# A nanobody on the helical face of a DUF4259 protein

The surface covered by the binder was a largely helical face of a DUF4259 domain-containing protein from Paracoccaceae, where methionines and an isoleucine lay among serines and charged side chains. Nothing here was measured: every structure and every effect on binding was predicted.

Target sequence: MGTFGPGPLDNDTALDFLSEAERREDVLAALEGLKPHLGQSVPADLSERALAAAELVAFAMGRGRTDTAARLDDRIRAMDLSDLVEAARESVSGVMMGGELLDLWGEGDPAEFNSAISDLIDRLNPEVPYTPEPEMDDAPKAVCCFCNSPIGTEKAFEIDVRFQSTSFSESSWPKTAHVGCLNARLDPRHFVQAWTIEDPD

Starting nanobody: QVQLQESGGGLVQAGGSLRLSCAASGTISDRYVSGWYRQAPGKQREWVAGIVDDRSTQYADFVKGRFTISRDNAKNTVFLQMNSLKPEDTAVYYCNRRDFSSKTPTSPWGKGTQVTVSS

Co-folded model of the target and the binder:
């Protein structure tokens, strides 16, 4: 498995780094690993490690993403990374100047990647206001449209319900459903398969 | 599309200073990366310095400590302050720009601005 999303921790290289990092110095090494390659084609794995390390620095500033917080174990959360903010900012700048990672995203639709990195840049800048995302308890919870029960952390279908009209465009609004709840309402010949994507954790 | 124009080059004696400007016009994003590059006769174009947004900077080893990249958001201009110039810095200097929010990441290369450093 390689990449599961556009975020700094959304790839196998980042997860390997998280499993390997033991000390502040490992984080610094990941931040600086791309420097010899500046002005050349920076290898994608070095860029991915740098972005993962920069996300850890953002967490140490109290400016981490809550949707990825569960991926950090207690060892990583305990690291004192407070003196690495400028190194992290320089490292992300180096990634954005070019290389294999940017070329790979540029071959497709880089908008989500660009947005994720722009967000990381802002979180690493103390002068930019930071609004933490609500805790899970305060966030709107997805609810299964068939049983009206919460969809915790399990996989679920998103169902677009659209009205069909002979006169003009239809509105739609998405619904969320447990995999089993949807299939329980379908004829077995029409069961929808839940395609499994390897979860980031 | 963003259009870029380099200026501020010229002839200067070794040890002197110049400030290059990279002015942008056209459709402008406020989130971008920009860089300075140079090309001497018979050589490949090489990266000199880069800036992300208005603060995060990087420099090639051969210019570190002598050159400073900066930007002025109000003027849509990126600068390269070049101090302690050496004859080896003689080249045509180019800028580029890549917008974070766009699928079209790089502006076309311009004509550049000539920097000539005499002994």
């Amino acid at each position: 498995m390689g990449t599961f999303g556009p975020g700094p921790l959304d790839n196998d290289t980042a997860l390997d780094f998280l499993s390997e990092a033991e000390r502040r110095e490992d984080v610094l090494a990941a931040l600086e690993g791309l420097k010899p390659h500046l002005g050349q084609s920076v290898p994608a794995d070095l860029s991915e490690r740098a972005l993962a390390a920069a996300e850890l620095v953002a967490f140490a500033m109290g400016r981490g993403r809550t949707d990825t917080a569960a991926r950090l174990d207690d060892r990583i959360r305990a690291m004192d990374l407070s003196d690495l903010v400028e190194a992290a900012r320089e490292s992300v700048s180096g990634v954005m100047m070019g290389g294999e990672l940017l070329d790979l995203w540029g071959e497709g639709d880089p908008a989500e990647f660009n947005s994720a990195i722009s967000d990381l840049i802002d979180r690493l800048n103390p002068e930019v206001p930071y609004t933490p995302e609500p805790e899970m308890d305060d966030a709107p919870k997805a609810v299964c449209c068939f049983c009206n029960s919460p969809i915790g952390t399990e996989k679920a279908f998103e169902i677009d319900v659209r009205f069909q009209s002979t006169s003009f465009s239809e509105s739609s609004w998405p619904k969320t459903a447990h995999v089993g709840c949807l299939n329980a309402r379908l004829d077995p010949r029409h069961f929808v398969q839940a395609w499994t994507i390897e979860d980031p954790d | 599309q963003v259009q870029l124009q380099e200026s501020g080059g010229g002839l200067v004696q070794a040890g002197g200073s110049l400030r290059l400007s990279c002015a942008a016009s056209g459709t402008i994003s406020d989130r971008y990366v920009s860089g300075w590059y140079r090309q001497a006769p018979g050589k490949q174009r090489e990266w000199v310095a880069g800036i992300v947004d208005d603060r995060s900077t990087q420099y090639a080893d051969f210019v570190k400590g002598r050159f400073t990249i900066s930007r002025d958001n109000a003027k849509n201009t990126v600068f390269l302050q070049m101090n302690s110039l050496k004859p080896e810095d003689t080249a045509v200097y180019y800028c580029n720009r890549r917008d974070f929010s766009s699928k079209t990441p790089t502006s076309p290369w311009g004509k550049g601005t000539q920097v000539t450093v005499s002994s």

Residues are numbered sequentially along each chain, not by an antibody convention. Initially, the nanobody's CDR1 reached the target's Ser118 and Asp122, CDR2 lay over Glu90, Ser93 and Met97, and CDR3 met Met96 and Asn114. A script chose the replacements, and each mutant was compared with the incumbent, the best design up to that point.

## CDR2 and the target helices

Asp53Phe in the binder likely made it a far better binder than the starting design. The aspartate had sat near the target's Asp122, like charge against like. Phenylalanine removed that charge and rested against the target's Met96, Ser118 and Ile121, while the binder's Asp54 gained a salt bridge to Arg89. Relief of repulsion and new nonpolar contact probably both helped. This mutant became the incumbent.

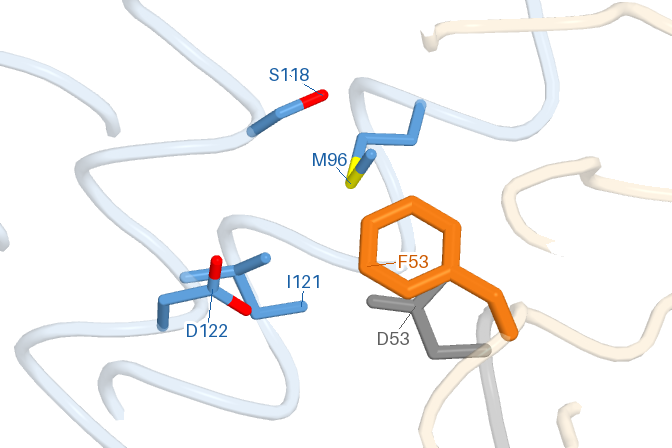
Asp53Phe, with the old side chain in gray, the new one in orange, and the target's Met96, Ser118, Ile121 and Asp122 in blue. In every panel, a dashed line is a polar contact in that particular model; a bond that most other predictions lack is treated as absent in the text.

Val52Phe together with Gln58Asn was expected to weaken binding greatly. Valine had touched the target's Ser93 and Met96, and glutamine had lain against Met97 and hydrogen-bonded to the Glu90 backbone. The mutant could not be placed reliably on the target. A bulky ring might have crowded the site, or a shorter amide fallen out of reach, but the effects were inseparable. Neither was kept.

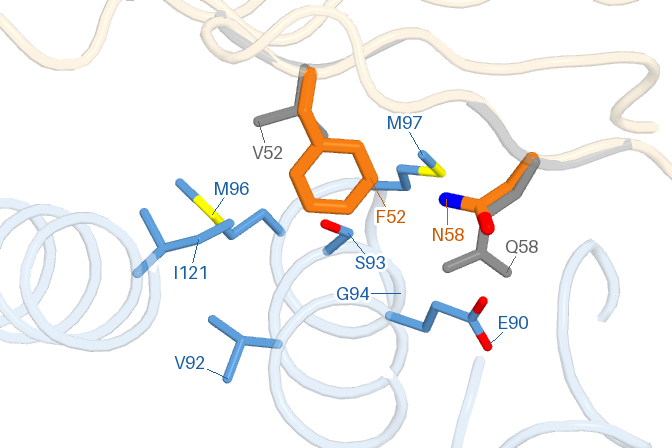
Val52Phe and Gln58Asn, laid onto the earlier design's pose, near the target's Glu90, Ser93, Met96 and Met97.

## CDR3 at Met96 and CDR1 at Asp122

The Phe100Leu mutant was predicted to be a better binder than the incumbent. Leucine preserved the ring's contacts with the target's Met96 and Asn114 but gave up Ile117. Elsewhere, the binder's Arg31 formed a hydrogen bond to Ser118 and its Gln58 settled against Ser93 and Gly94, although some packing on Met96, Met97 and Leu102 was lost. The smaller, more flexible side chain may have let the binder seat itself better. Leu100 was carried forward.

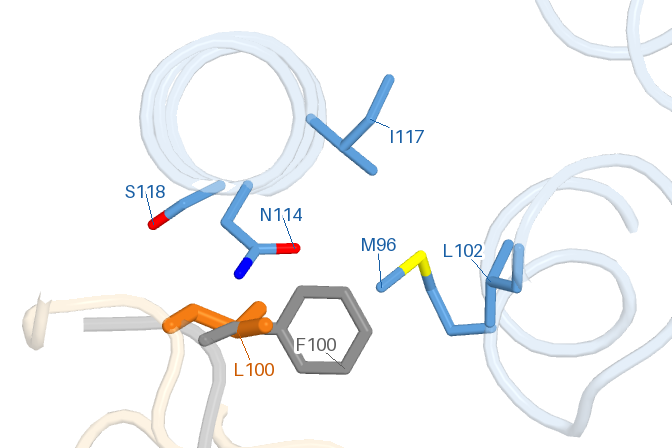
Phe100Leu beside the target's Met96, Asn114, Ile117 and Ser118.

The computed verdict on Arg31Lys was sharply reduced binding. Lysine made the same hydrogen bond to the target's Ser118 and the same salt bridge to Asp122, so the contacts did not explain the drop. Arginine's broad guanidinium group may have bridged the two more favorably than a single amino group could. Arg31 stayed.

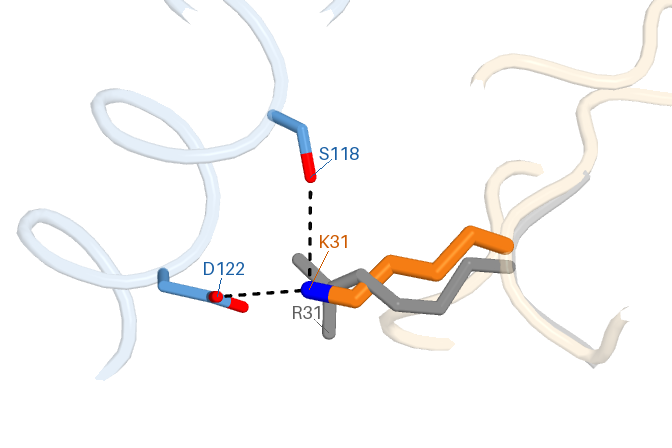
Arg31Lys with the target's Ser118 and Asp122.

## The base and tip of CDR2

After Ile51Asp, the binder was predicted to hold the target far more loosely than the incumbent did. Isoleucine had only grazed the target's Met97, yet the mutant had no dependable binding pose. This position commonly faces into a nanobody's core, so a charge there may have unsettled the support for CDR2. The replacement was dropped.

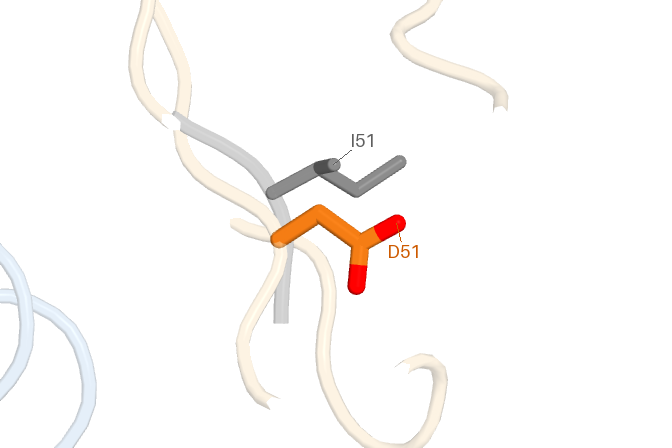
Ile51Asp, with no target residue close enough to be drawn.

Phe53Gln likely made a far poorer binder than the incumbent. Glutamine still touched the target's Ser118 and Ile121, and added hydrogen bonds to Asp122 and to the side chain and backbone of Ser118. The binder's Gln58, however, lost its bond to Ser93 and its packing against Gly94 and Met97. Since polar groups must shed water to pair, the new bonds probably repaid less than burial of the ring had. Phe53 remained.

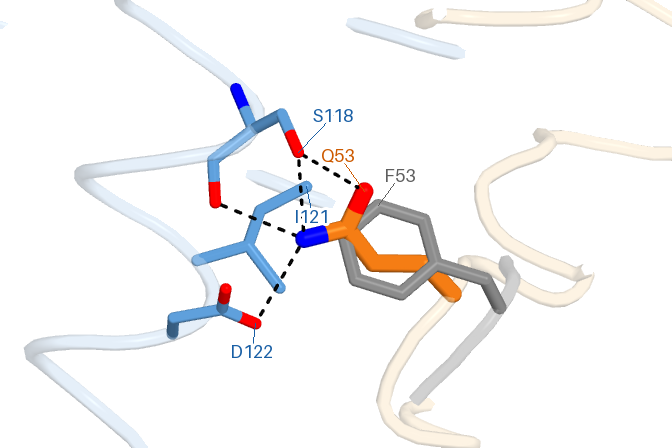
Phe53Gln against the target's Ser118, Ile121 and Asp122.

## CDR3 between Met96 and Asn114

Leu100Gly was expected to weaken binding severely. Where leucine had lain against the target's Met96 and Asn114, glycine merely brushed Asn114. The binder shifted, and its Arg31 lost both Ser118 and Asp122. Leucine, which was retained, apparently helped to position the whole binder.

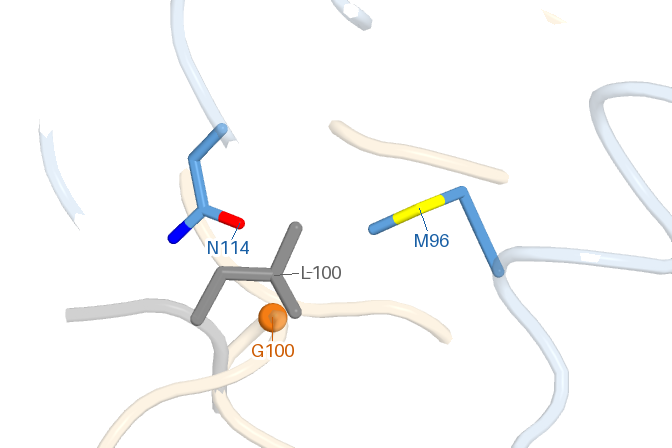
Leu100Gly near the target's Met96 and Asn114, with the old binder laid onto the new pose.

The Leu100Tyr mutant was modelled as a much worse binder than the incumbent. Tyrosine kept leucine's partners and added a hydrogen bond to the backbone of the target's Met96, but the binder's Arg98 lost its own bond to that backbone, and Gln58 withdrew from Ser93 and Gly94. Like phenylalanine, it may have been too bulky for the best seating. It was not adopted.

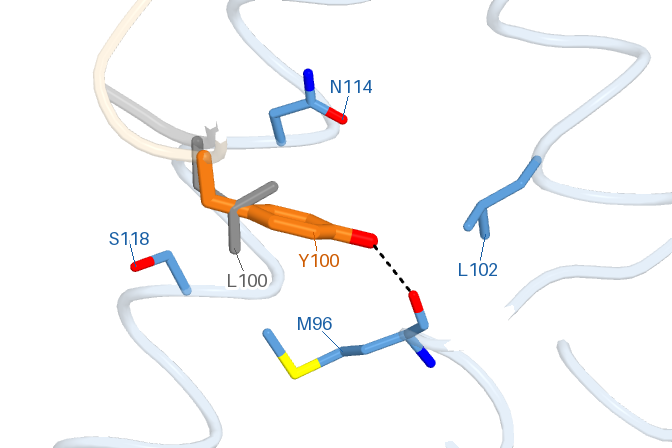
Leu100Tyr among the target's Met96, Leu102, Asn114 and Ser118.

## Around Arg89, Ser93 and Met96

The predicted verdict on Ser56Val with Thr106Asp was improved binding. Serine had scarcely reached the target's Ser93, whereas valine fitted against both Ser93 and Arg89, whose long side chain offers nonpolar surface below its charge. The binder's position 106 made no persistent target contact before or after. The added packing was a plausible cause, but neither replacement was tested alone. Both entered the incumbent.

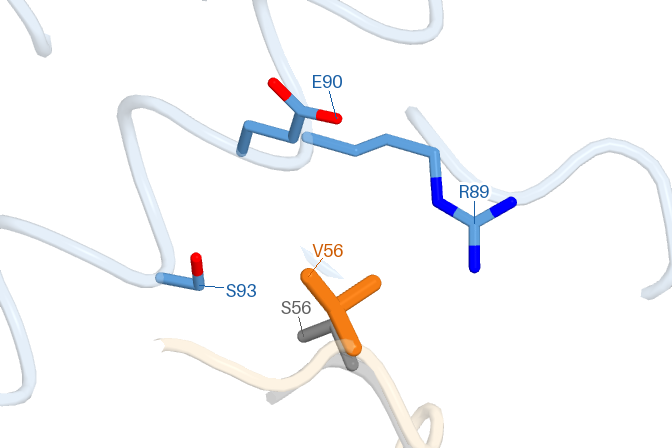
Ser56Val beside the target's Arg89, Glu90 and Ser93.

After Arg98Lys, the binder was computed to grip the target more loosely than the incumbent did. Arginine had hydrogen-bonded to the backbone of the target's Met96, while lysine only leaned on that residue, and the binder's Gln58 lost touch with Gly94. Arginine's reach and hydrogen-bonding geometry evidently offered something that charge alone did not, and it was kept.

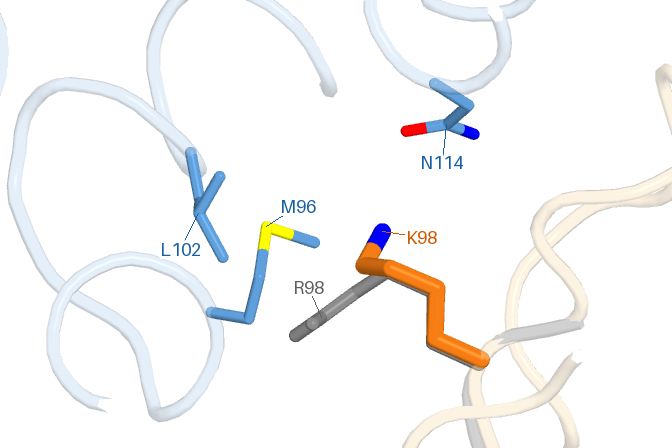
Arg98Lys near the target's Met96, Leu102 and Asn114.

Leu100Val likely gave a much poorer binder than the incumbent. Leucine by now touched the target's Ser118 as well as Met96 and Asn114, and the shorter valine missed Ser118. The binder's Trp47 also lost Met97, and its Gln58 lost packing against Ser93 and Gly94. With both smaller and larger residues faring worse, the site appeared to select for leucine's size and shape, and leucine stayed.

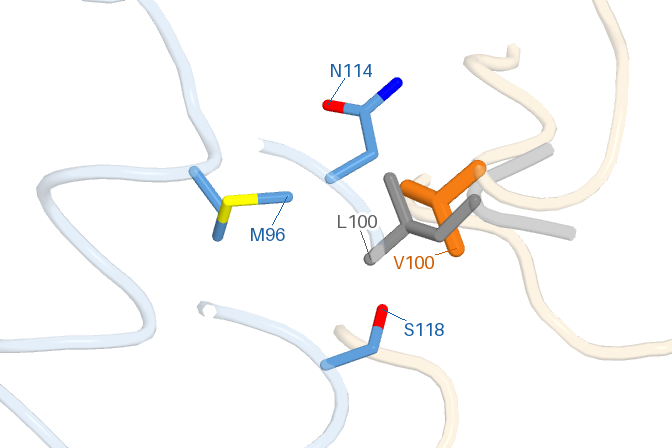
Leu100Val with the target's Met96, Asn114 and Ser118.

## CDR2 along Ser93 and Met97

Gly50Met combined with Val56Tyr was expected to weaken binding markedly. Methionine pressed against the target's Ser93 and Met97, where glycine had hardly touched Met97. Tyrosine kept valine's contact with Arg89, left Ser93, reached Ile121 and hydrogen-bonded to Asp122 and Asn125. The binder moved, however, breaking the bond from its Arg31 to Ser118 and the salt bridge from its Asp54 to Arg89. Added bulk at either position could have displaced it, and both replacements were discarded.

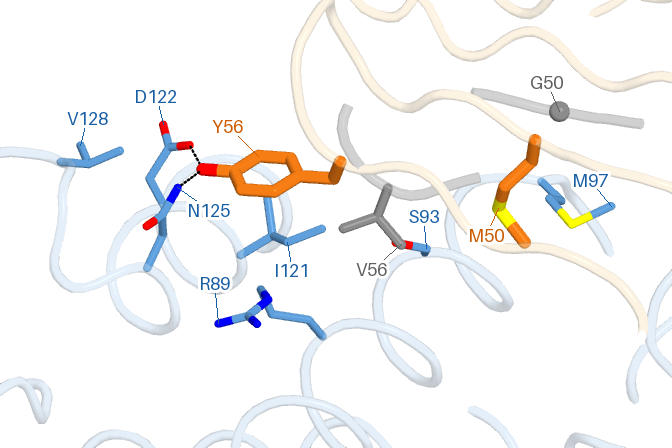
Gly50Met and Val56Tyr among the target's Arg89, Ser93, Met97, Ile121, Asp122 and Asn125.

The Val52Pro mutant was predicted to be a worse binder than the incumbent. Valine had spanned the target's Ser93 and Ile121, but proline touched only Ser93. The backbone of the binder's Val56 gained a hydrogen bond to Ser93 as Gln58 lost one. Lost nonpolar contact and a constrained loop could each have contributed. Val52 was retained.

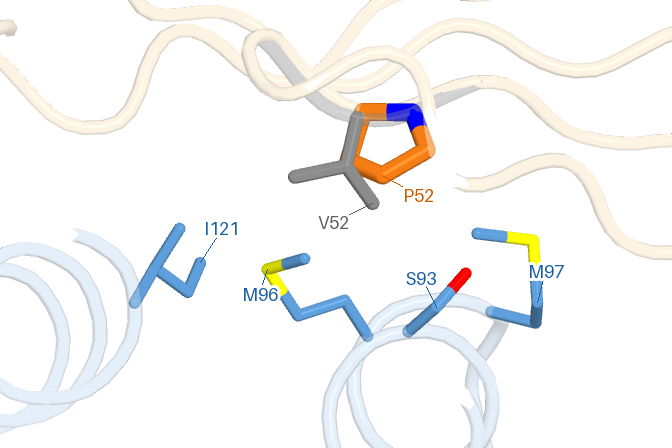
Val52Pro near the target's Ser93, Met96, Met97 and Ile121.

## The far side of CDR3 and the flank of CDR2

The computed verdict on Ser107Gly was reduced binding. Neither residue made lasting contact with the target, so the interface gave no direct explanation, although glycine may have made CDR3 more flexible. Ser107 stayed.

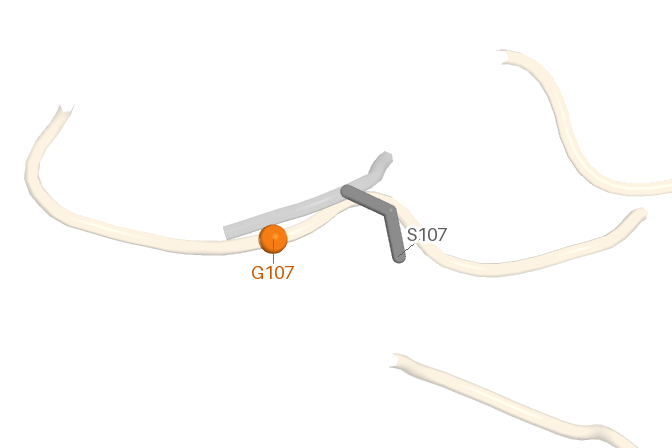
Ser107Gly, with no target residue near enough to be shown.

After Gln58Leu, the binder was predicted to hold on more loosely than the incumbent did. Glutamine had hydrogen-bonded to the target's Ser93 and the Glu90 backbone while lying against Ser93, Gly94 and Met97. Leucine touched Glu90 and Ser93 but could form neither bond. New contacts with Met97 from the binder's Val33 and Tyr37 apparently did not compensate, and Gln58 was kept.

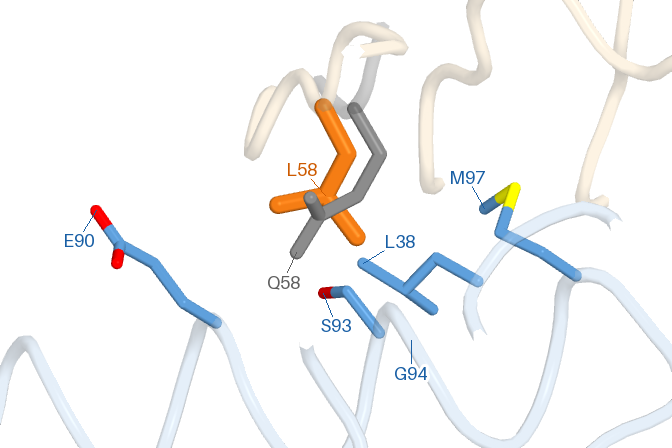
Gln58Leu beside the target's Glu90, Ser93, Gly94 and Met97.

## What the target favored

The best design overall carried Asp53Phe, Ser56Val, Phe100Leu and Thr106Asp. It had a confidently modelled interface and was predicted to bind far better than the starting nanobody.

Final nanobody: QVQLQESGGGLVQAGGSLRLSCAASGTISDRYVSGWYRQAPGKQREWVAGIVFDRVTQYADFVKGRFTISRDNAKNTVFLQMNSLKPEDTAVYYCNRRDLSSKTPDSPWGKGTQVTVSS

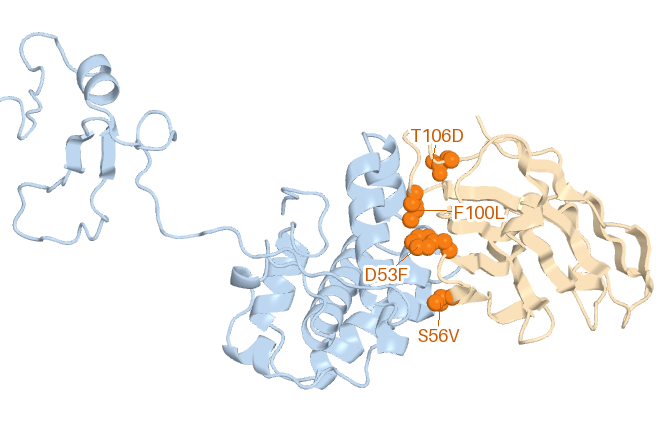
The final complex, with the target in pale blue, the binder in pale orange, and side chains that differ from the start as orange spheres.

The predictions favored nonpolar side chains of well-matched size: the binder's Phe53 on the target's Ser118 and Ile121, Val52 across Ser93 and Ile121, and Leu100 against Met96, Asn114 and Ser118. The binder's Val56 on Arg89 and Ser93 was favored in company with Asp106. Its framework Trp47, never varied, covered Leu38, Gly39 and Met97.

Around this packing, the predictions preferred specific polar partners: the binder's Arg31 for the target's Ser118 and Asp122, Arg98 for the Met96 backbone, and Gln58 for Ser93 and the Glu90 backbone. The binder's Asp54, also never varied, paired with Arg89.

They disfavored aspartate or glutamine at binder position 53, lysine for either arginine, smaller or aromatic residues at 100, proline at 52 and leucine at 58. Combined enlargement at 50 and 56 fared poorly, as did Val52Phe with Gln58Asn, and even positions with little or no contact objected to aspartate at 51 and glycine at 107. Extra hydrogen bonds brought no predicted benefit when they came at the expense of the established fit.